The starting design was a 73-residue helical minibinder directed against an exosome protein from a Thermoprotei archaeon.

Target sequence: MKRDAPIIVETFSHATEDIDKVKKAILALFPEEYHEKIKIEEEYVTGHWNNPIVILRVKIIGSLKDIFLKRFSHLLSNGDKDYLKRTLHLRLDNAKNLYLRIDKQAAYKGLIFLDERKDDVIKIKIPLVEKWSDKKRILEKLEKMGIVS

Starting binder sequence: GELSQEEFEAELSSLLARGTAASFDYALSLVKANPSADKKKVKKILKKYKGKWKDSLFNNGNAQKFIDKILKQ

Predicted structure:
Amino acid sequence: MKRDAPIIVETFSHATEDIDKVKKAILALFPEEYHEKIKIEEEYVTGHWNNPIVILRVKIIGSLKDIFLKRFSHLLSNGDKDYLKRTLHLRLDNAKNLYLRIDKQAAYKGLIFLDERKDDVIKIKIPLVEKWSDKKRILEKLEKMGIVS
Amino acid sequence: GELSQEEFEAELSSLLARGTAASFDYALSLVKANPSADKKKVKKILKKYKGKWKDSLFNNGNAQKFIDKILKQ
Repeated sequence: MKRDAPIIVETFSHATEDIDKVKKAILALFPEEYHEKIKIEEEYVTGHWNNPIVILRVKIIGSLKDIFLKRFSHLLSNGDKDYLKRTLHLRLDNAKNLYLRIDKQAAYKGLIFLDERKDDVIKIKIPLVEKWSDKKRILEKLEKMGIVS
Repeated sequence: GELSQEEFEAELSSLLARGTAASFDYALSLVKANPSADKKKVKKILKKYKGKWKDSLFNNGNAQKFIDKILKQ
């Protein structure tokens, strides 16, 4: 029940960008054999200067969550895992969701680099479903998932 | 929306300096939103940053097409 909360992967595709390449950057976060199973939702919005933007979103549920997390933890460098551990307090909300941002161009190349920019990134929301857990239990869970070290 | 010519030029330069296809979408939309801006200065700023969006793997050519149209006037 608690593990049914989706992992959310989201990024923008601008009118100056090839949307199919942006979709490929999202798909690269998953093993190739799963790509046809990934449903990328499209939401059409306007930006601050009335510029058209497509929000691309994947809701990762069920067994696909472990598949995504295994690949993510494998590709994330030890340096970035340490950085996440040291900055964890900045990335958790009160509902124990973990918020990450990664380099959008690196993702297209099959690489995962943490990126602190507020835009032009892929945003990842990971629900930890540990509302009552203290920081030590959350850290232990993240270490077991391979996201911090 | 900055309304003064000085604020418009600073924002346009800032967006273009980022050098991504996404930041150029915001920059070109800013130009469209400020049609009364000094066209000679818009052209000078655009020429200064011409080519920088090509470093984005996601570039689809639309930024280049719009910039070329402005520069030809």

The binder's second helix lay across target H14, T16, W49 and N51. A later binder loop set F58 among target helix residues, including V22 and Y108, while binder N60 and N62 hydrogen-bonded to the backbone of the target's A15–E17 loop.

All structures and effects described here were computed, not measured in experiments. Each design was made from, and compared with, the best one so far, called the template.

## Design 1

Combining A21→L and S29→A in helix 2 with the loop substitution D55→K sharply decreased predicted affinity. Binder A21 had rested on target T16 and S29 on target W49 and N51, while D55 only grazed target Q105. No reliable binding pose emerged, and no single substitution could be blamed.

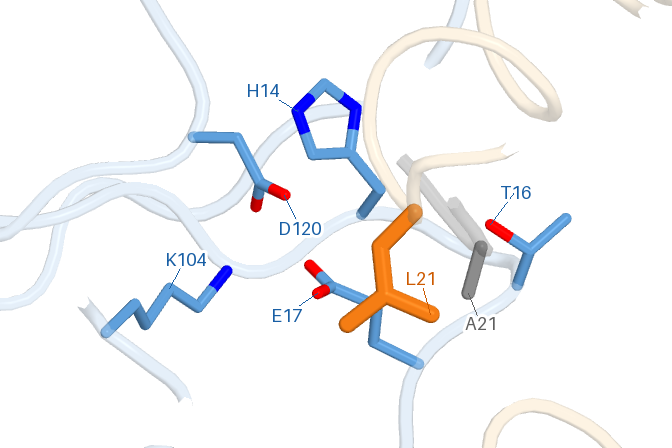
A21→L, overlaid on the template's pose near target H14, T16 and E17, with the old side chain gray, the new one orange and target residues blue. Only one of the repeated predictions is pictured each time, with dashes for its possible hydrogen bonds; the description keeps to bonds found in a majority of the models.

## Design 2

Predicted affinity decreased with A33→P in helix 2. The alanine had packed against target W49, whereas the proline made no lasting contact. Proline lacks a backbone amide hydrogen and may have disturbed the helix here.

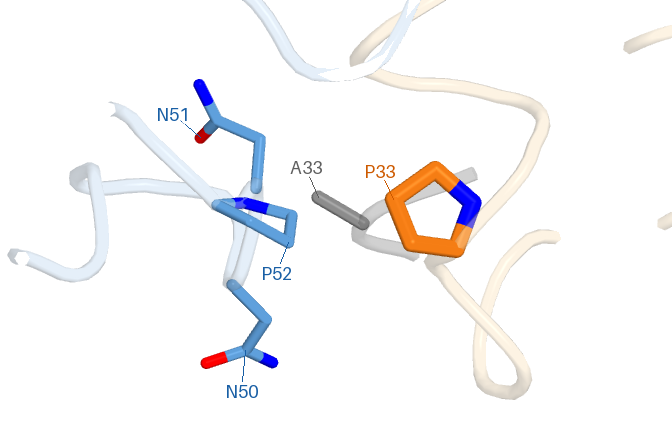
A33→P near target N50, N51 and P52, with the old binder overlaid on the new pose.

## Design 3

The loop substitution N60→Y caused a large decrease in predicted affinity. The asparagine had hydrogen-bonded to the backbone of target A15 and E17, and its own backbone had paired with target T16. With tyrosine, the binder could not be placed confidently. A bulky ring probably could not reproduce the small amide's close polar fit.

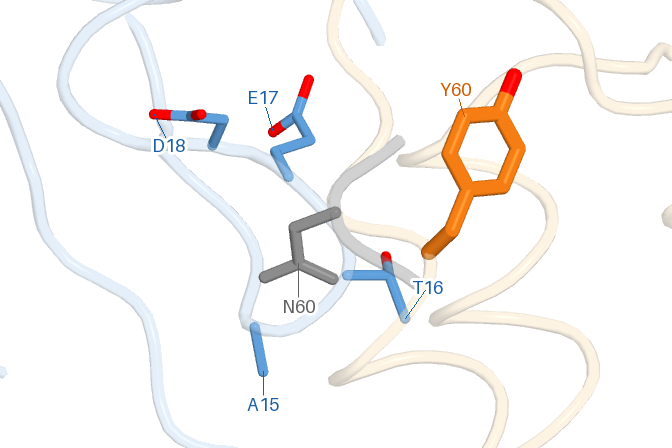
N60→Y beside target A15, T16, E17 and D18.

## Design 4

L57→A, in the same loop, left predicted affinity essentially unchanged. Leucine had packed on target Q105, Y108 and K109, with a backbone hydrogen bond to target K21. Alanine kept the Y108 contact, and both its backbone and binder S56 bonded to Q105. The leucine side chain appeared dispensable.

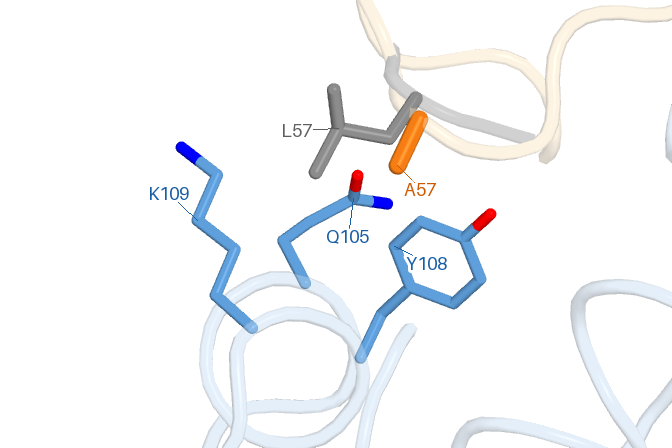
L57→A beside target Q105, Y108 and K109.

## Design 5

With S56→H, predicted affinity decreased steeply. This loop serine had only brushed target Q105, so its contacts did not explain why the histidine variant lacked a dependable pose. The larger ring may have crowded the loop.

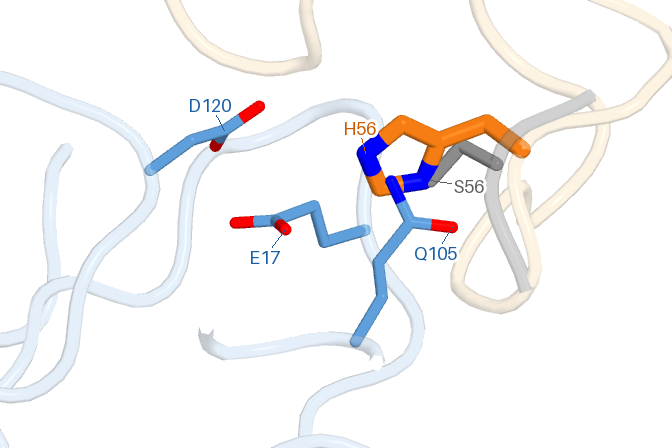
S56→H near target E17, Q105 and D120.

## Design 6

Y26→W in helix 2 decreased predicted affinity. Tyrosine had packed on target H14, N51 and I53. Tryptophan kept N51 and reached target W49 but gave up the others, suggesting a poorer fit for the wider ring. A new hydrogen bond from binder S56 to target Q105 did not compensate.

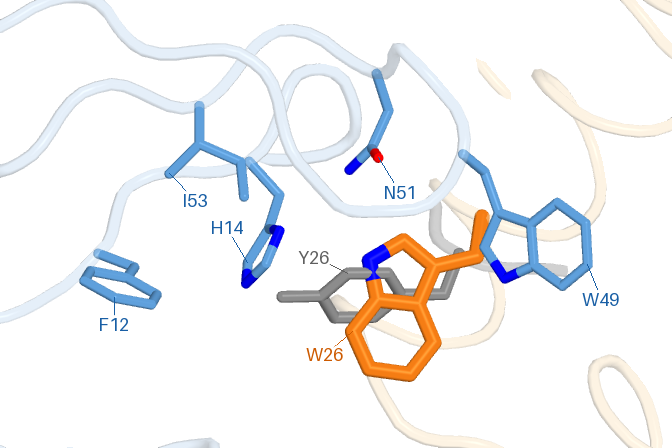
Y26→W among target H14, W49, N51 and I53.

## Design 7

A63→S in helix 4 markedly decreased predicted affinity. Alanine had packed on target T16, which serine scarcely reached. Binder A21 also lost its packing and backbone bond to T16, and binder D25 switched a hydrogen bond from target N51 to T16. Even an added hydroxyl seemed to unsettle the fit around this threonine.

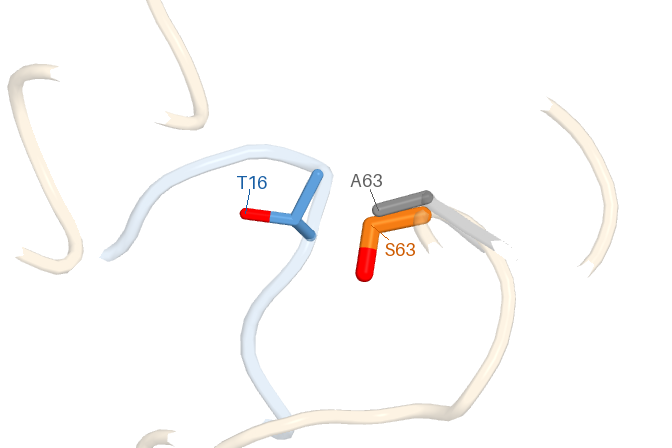
A63→S beside target T16.

## Design 8

Predicted affinity decreased when A21→Q was introduced. Alanine had packed on target T16 and bonded to it through its backbone. Glutamine instead hydrogen-bonded to T16 through its side chain and lay against target E17. Despite new hydrogen bonds elsewhere, the long polar side chain was apparently a poor exchange.

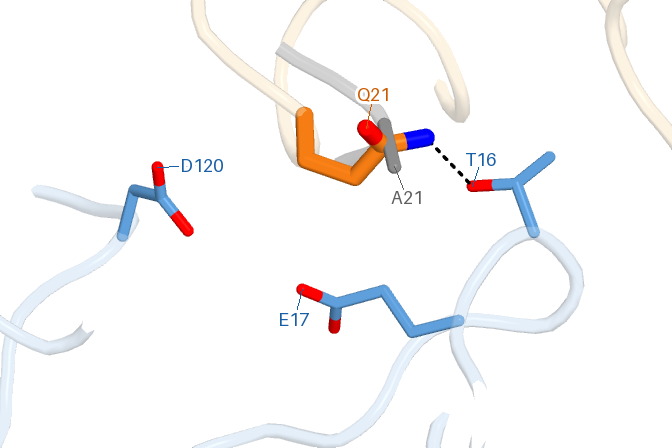
A21→Q near target T16, E17 and D120.

## Design 9

Together, A21→H, F58→N and N62→E greatly decreased predicted affinity. They altered the binder's contact with target T16, removed the ring nestled by target V22 and Y108, and replaced the helix 4 amide bonded to the backbone of target A15. No credible pose remained, and any of these changes could have contributed.

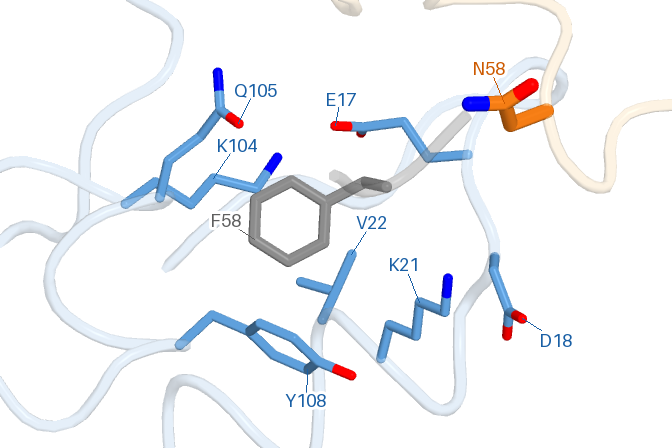
F58→N, overlaid on the template's pose among target K21, V22, K104 and Y108.

## Design 10

F24→M, L30→K and L57→M made little difference to predicted affinity. Binder residue 24 still only skimmed target T16, and M57 reproduced the leucine's contacts. Binder K30 packed on target W49 as leucine had, plausibly through the hydrocarbon part of its side chain.

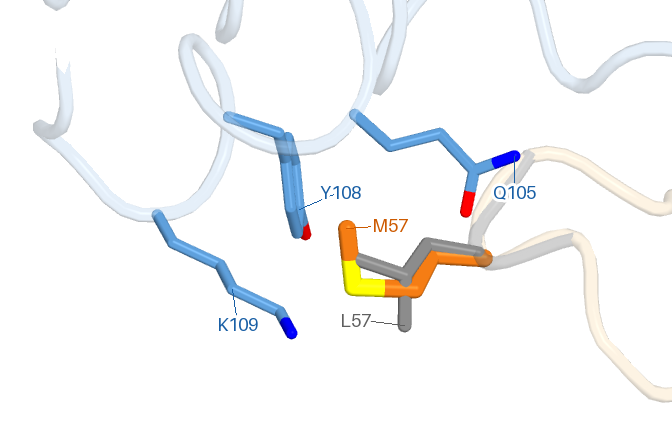
L57→M beside target Q105, Y108 and K109.

## Design 11

A large decrease in predicted affinity followed F58→M. Methionine kept the backbone hydrogen bond to target D18 and much of the packing, but lost target E17 and A25. Hydrophobicity alone seemed insufficient, as a flexible chain probably filled this pocket less well than a flat, rigid ring.

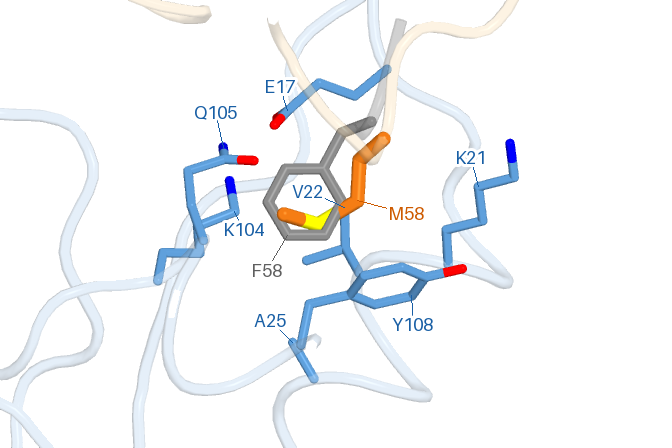
F58→M among target E17, K21, V22, A25 and Y108.

## Design 12

A63→K decreased predicted affinity severely. Unlike alanine, lysine made no stable contact with the target. The pose shifted, and binder A21 moved from target T16 to target H14. Taken with the serine result, this suggested that position 63 needed a small, nonpolar side chain.

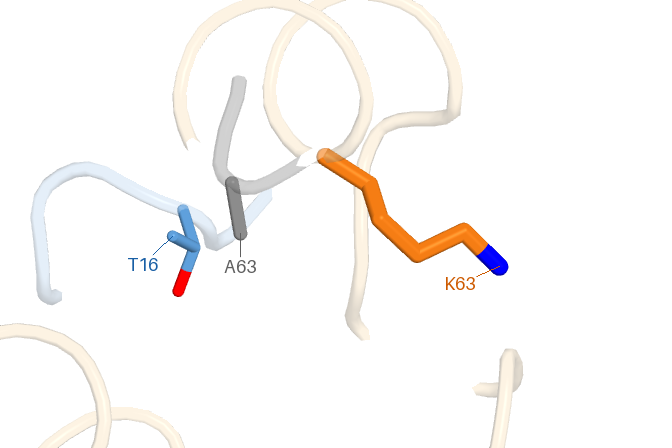
A63→K beside target T16.

## Design 13

D25→S in helix 2 increased predicted affinity, and this design became the template. Aspartate had hydrogen-bonded to target H14 and N51, whereas serine touched them only lightly. Binder W53 gained packing on target T16 as binder A21 lost it. One possible explanation was that stripping water from the carboxylate had cost more than its hydrogen bonds repaid.

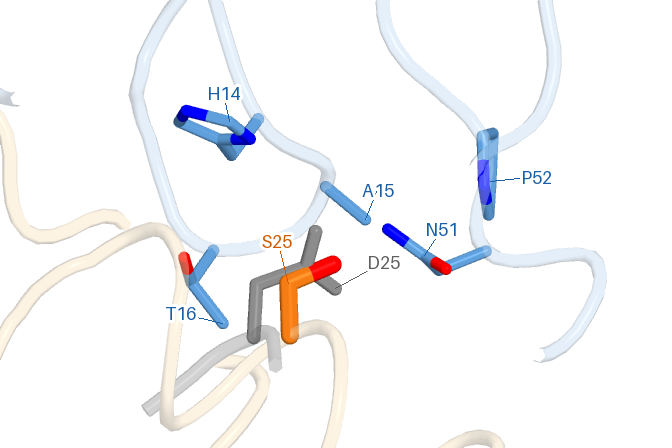
D25→S near target H14, T16, N51 and P52.

## Design 14

Predicted affinity held roughly steady with A22→K in helix 2. Lysine kept alanine's packing on target H14 and also reached target D119, but formed no salt bridge despite the opposite charges. The substitution was not retained.

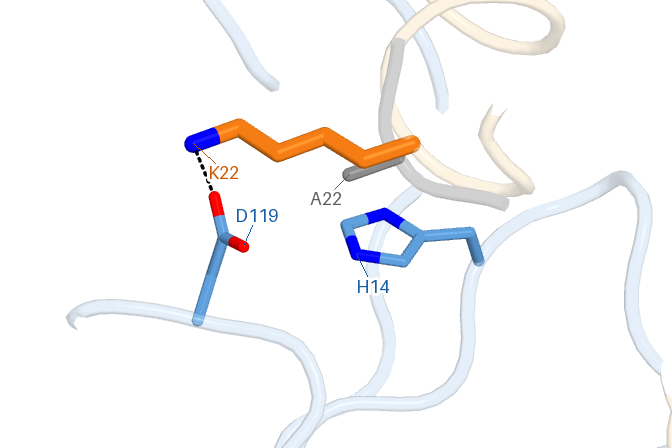
A22→K beside target H14 and D119.

## Design 15

A21→S increased predicted affinity and was carried forward with S25. Like alanine in this template, serine bonded to target T16 through its backbone and packed on target E17, so local contacts did not explain the gain. Elsewhere, binder S25 acquired a hydrogen bond to target N51, and binder L15 replaced L3 against target W49.

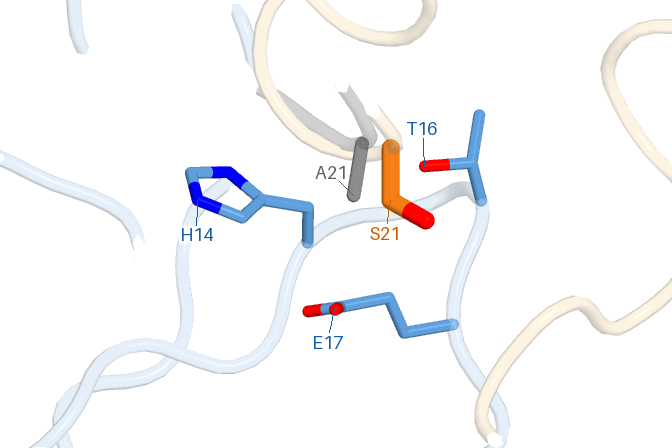
A21→S near target H14, T16 and E17.

## Design 16

S29→A had no appreciable effect on predicted affinity. Alanine preserved the packing on target W49 and N51 but lost the hydrogen bond that serine made to N51 in this template. That bond apparently contributed little, and the template stayed as it was.

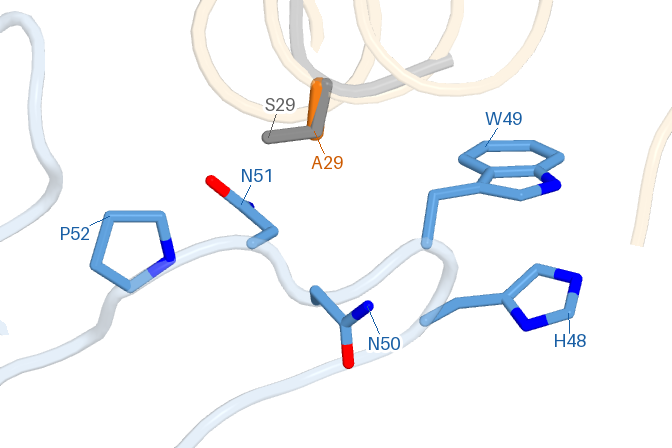
S29→A beside target W49, N50 and N51.

## Design 17

Predicted affinity increased with S21→L, L57→P and K69→E, and all three entered the template. Binder L21 kept serine's contacts and added packing on target T16. P57 retained the backbone bond to target K21 and packing on target Q105 and Y108, but lost K109 and the bond to Q105. Residue 69, in helix 4, made no persistent target contact before or after. This design alone could not apportion the credit.

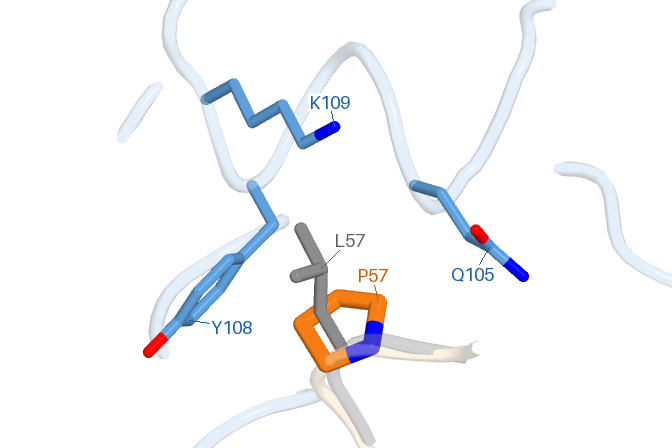
L57→P beside target Q105, Y108 and K109.

## Design 18

S25→E, P57→N and F58→L produced a large decrease in predicted affinity. No trustworthy pose was found. The substitutions put a carboxylate back near target H14, replaced the proline lying on target Y108 and removed the pocket-filling ring. Earlier results cast suspicion on binder positions 25 and 58, although neither was isolated here.

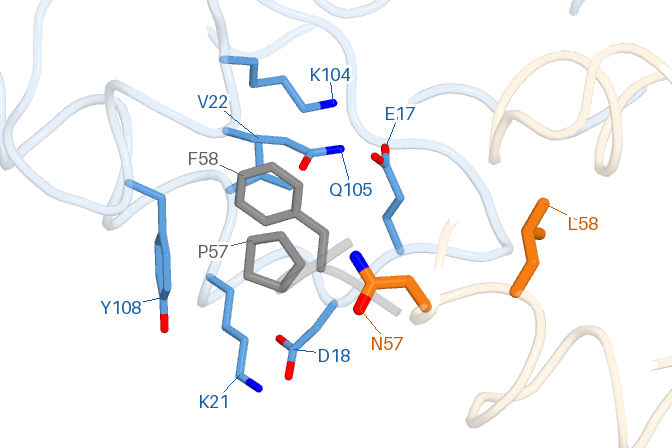
F58→L and P57→N, overlaid on the template's pose near target K21, V22, Q105 and Y108.

## Design 19

The reversion L21→S strongly decreased predicted affinity. Serine kept the backbone bond to target T16 and the contact with target E17, but lost leucine's packing on T16. This pointed to L21 as the main source of the gain in design 17. It also suggested that design 1 had suffered from D55→K or from its different background, which still contained D25.

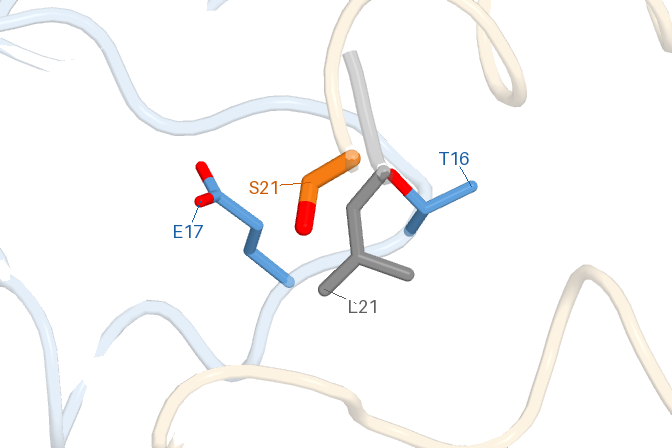
L21→S beside target T16 and E17.

## What the predictions favored

Design 17 was the best overall, with a confidently modelled interface and a large increase in predicted affinity over the start. It carried A21→L, D25→S, L57→P and K69→E.

Final binder sequence: GELSQEEFEAELSSLLARGTLASFSYALSLVKANPSADKKKVKKILKKYKGKWKDSPFNNGNAQKFIDEILKQ

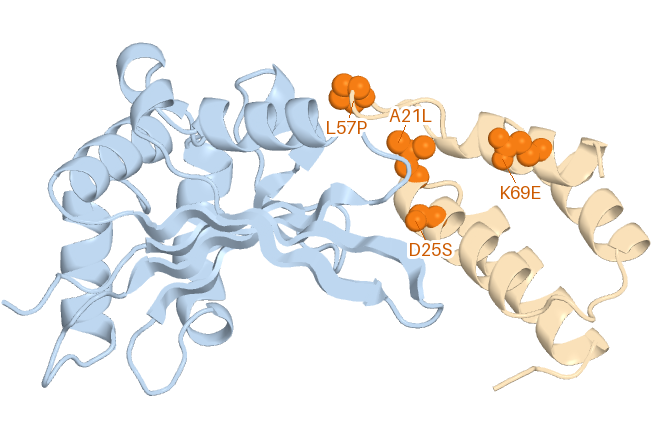
The final complex, with the target pale blue, the binder pale orange and side chains that differ from the start as orange spheres.

The predictions favored a binder anchored by the aromatic ring of F58, set among target K21, V22, A25 and Y108, and by the compact amide of N60 against the target's A15–E17 backbone. Binder N62 added to that backbone bonding, though it was never tested alone. Around target T16, they favored leucine at binder position 21, alanine at 63 and a small, uncharged serine at 25. Toward target W49 and N51, tyrosine was preferred to tryptophan at binder position 26, while positions 29 and 30 tolerated other side chains that preserved the packing. Binder positions 22 and 57 were also permissive.

The changes to avoid, by these predictions, were loss of the ring at binder position 58, bulky rings at 56 or 60, polar or long side chains at 63, glutamine at 21, a carboxylate at 25 and proline at 33. Close packing and bonds to the target backbone appeared to matter more than extra hydrogen bonds between side chains.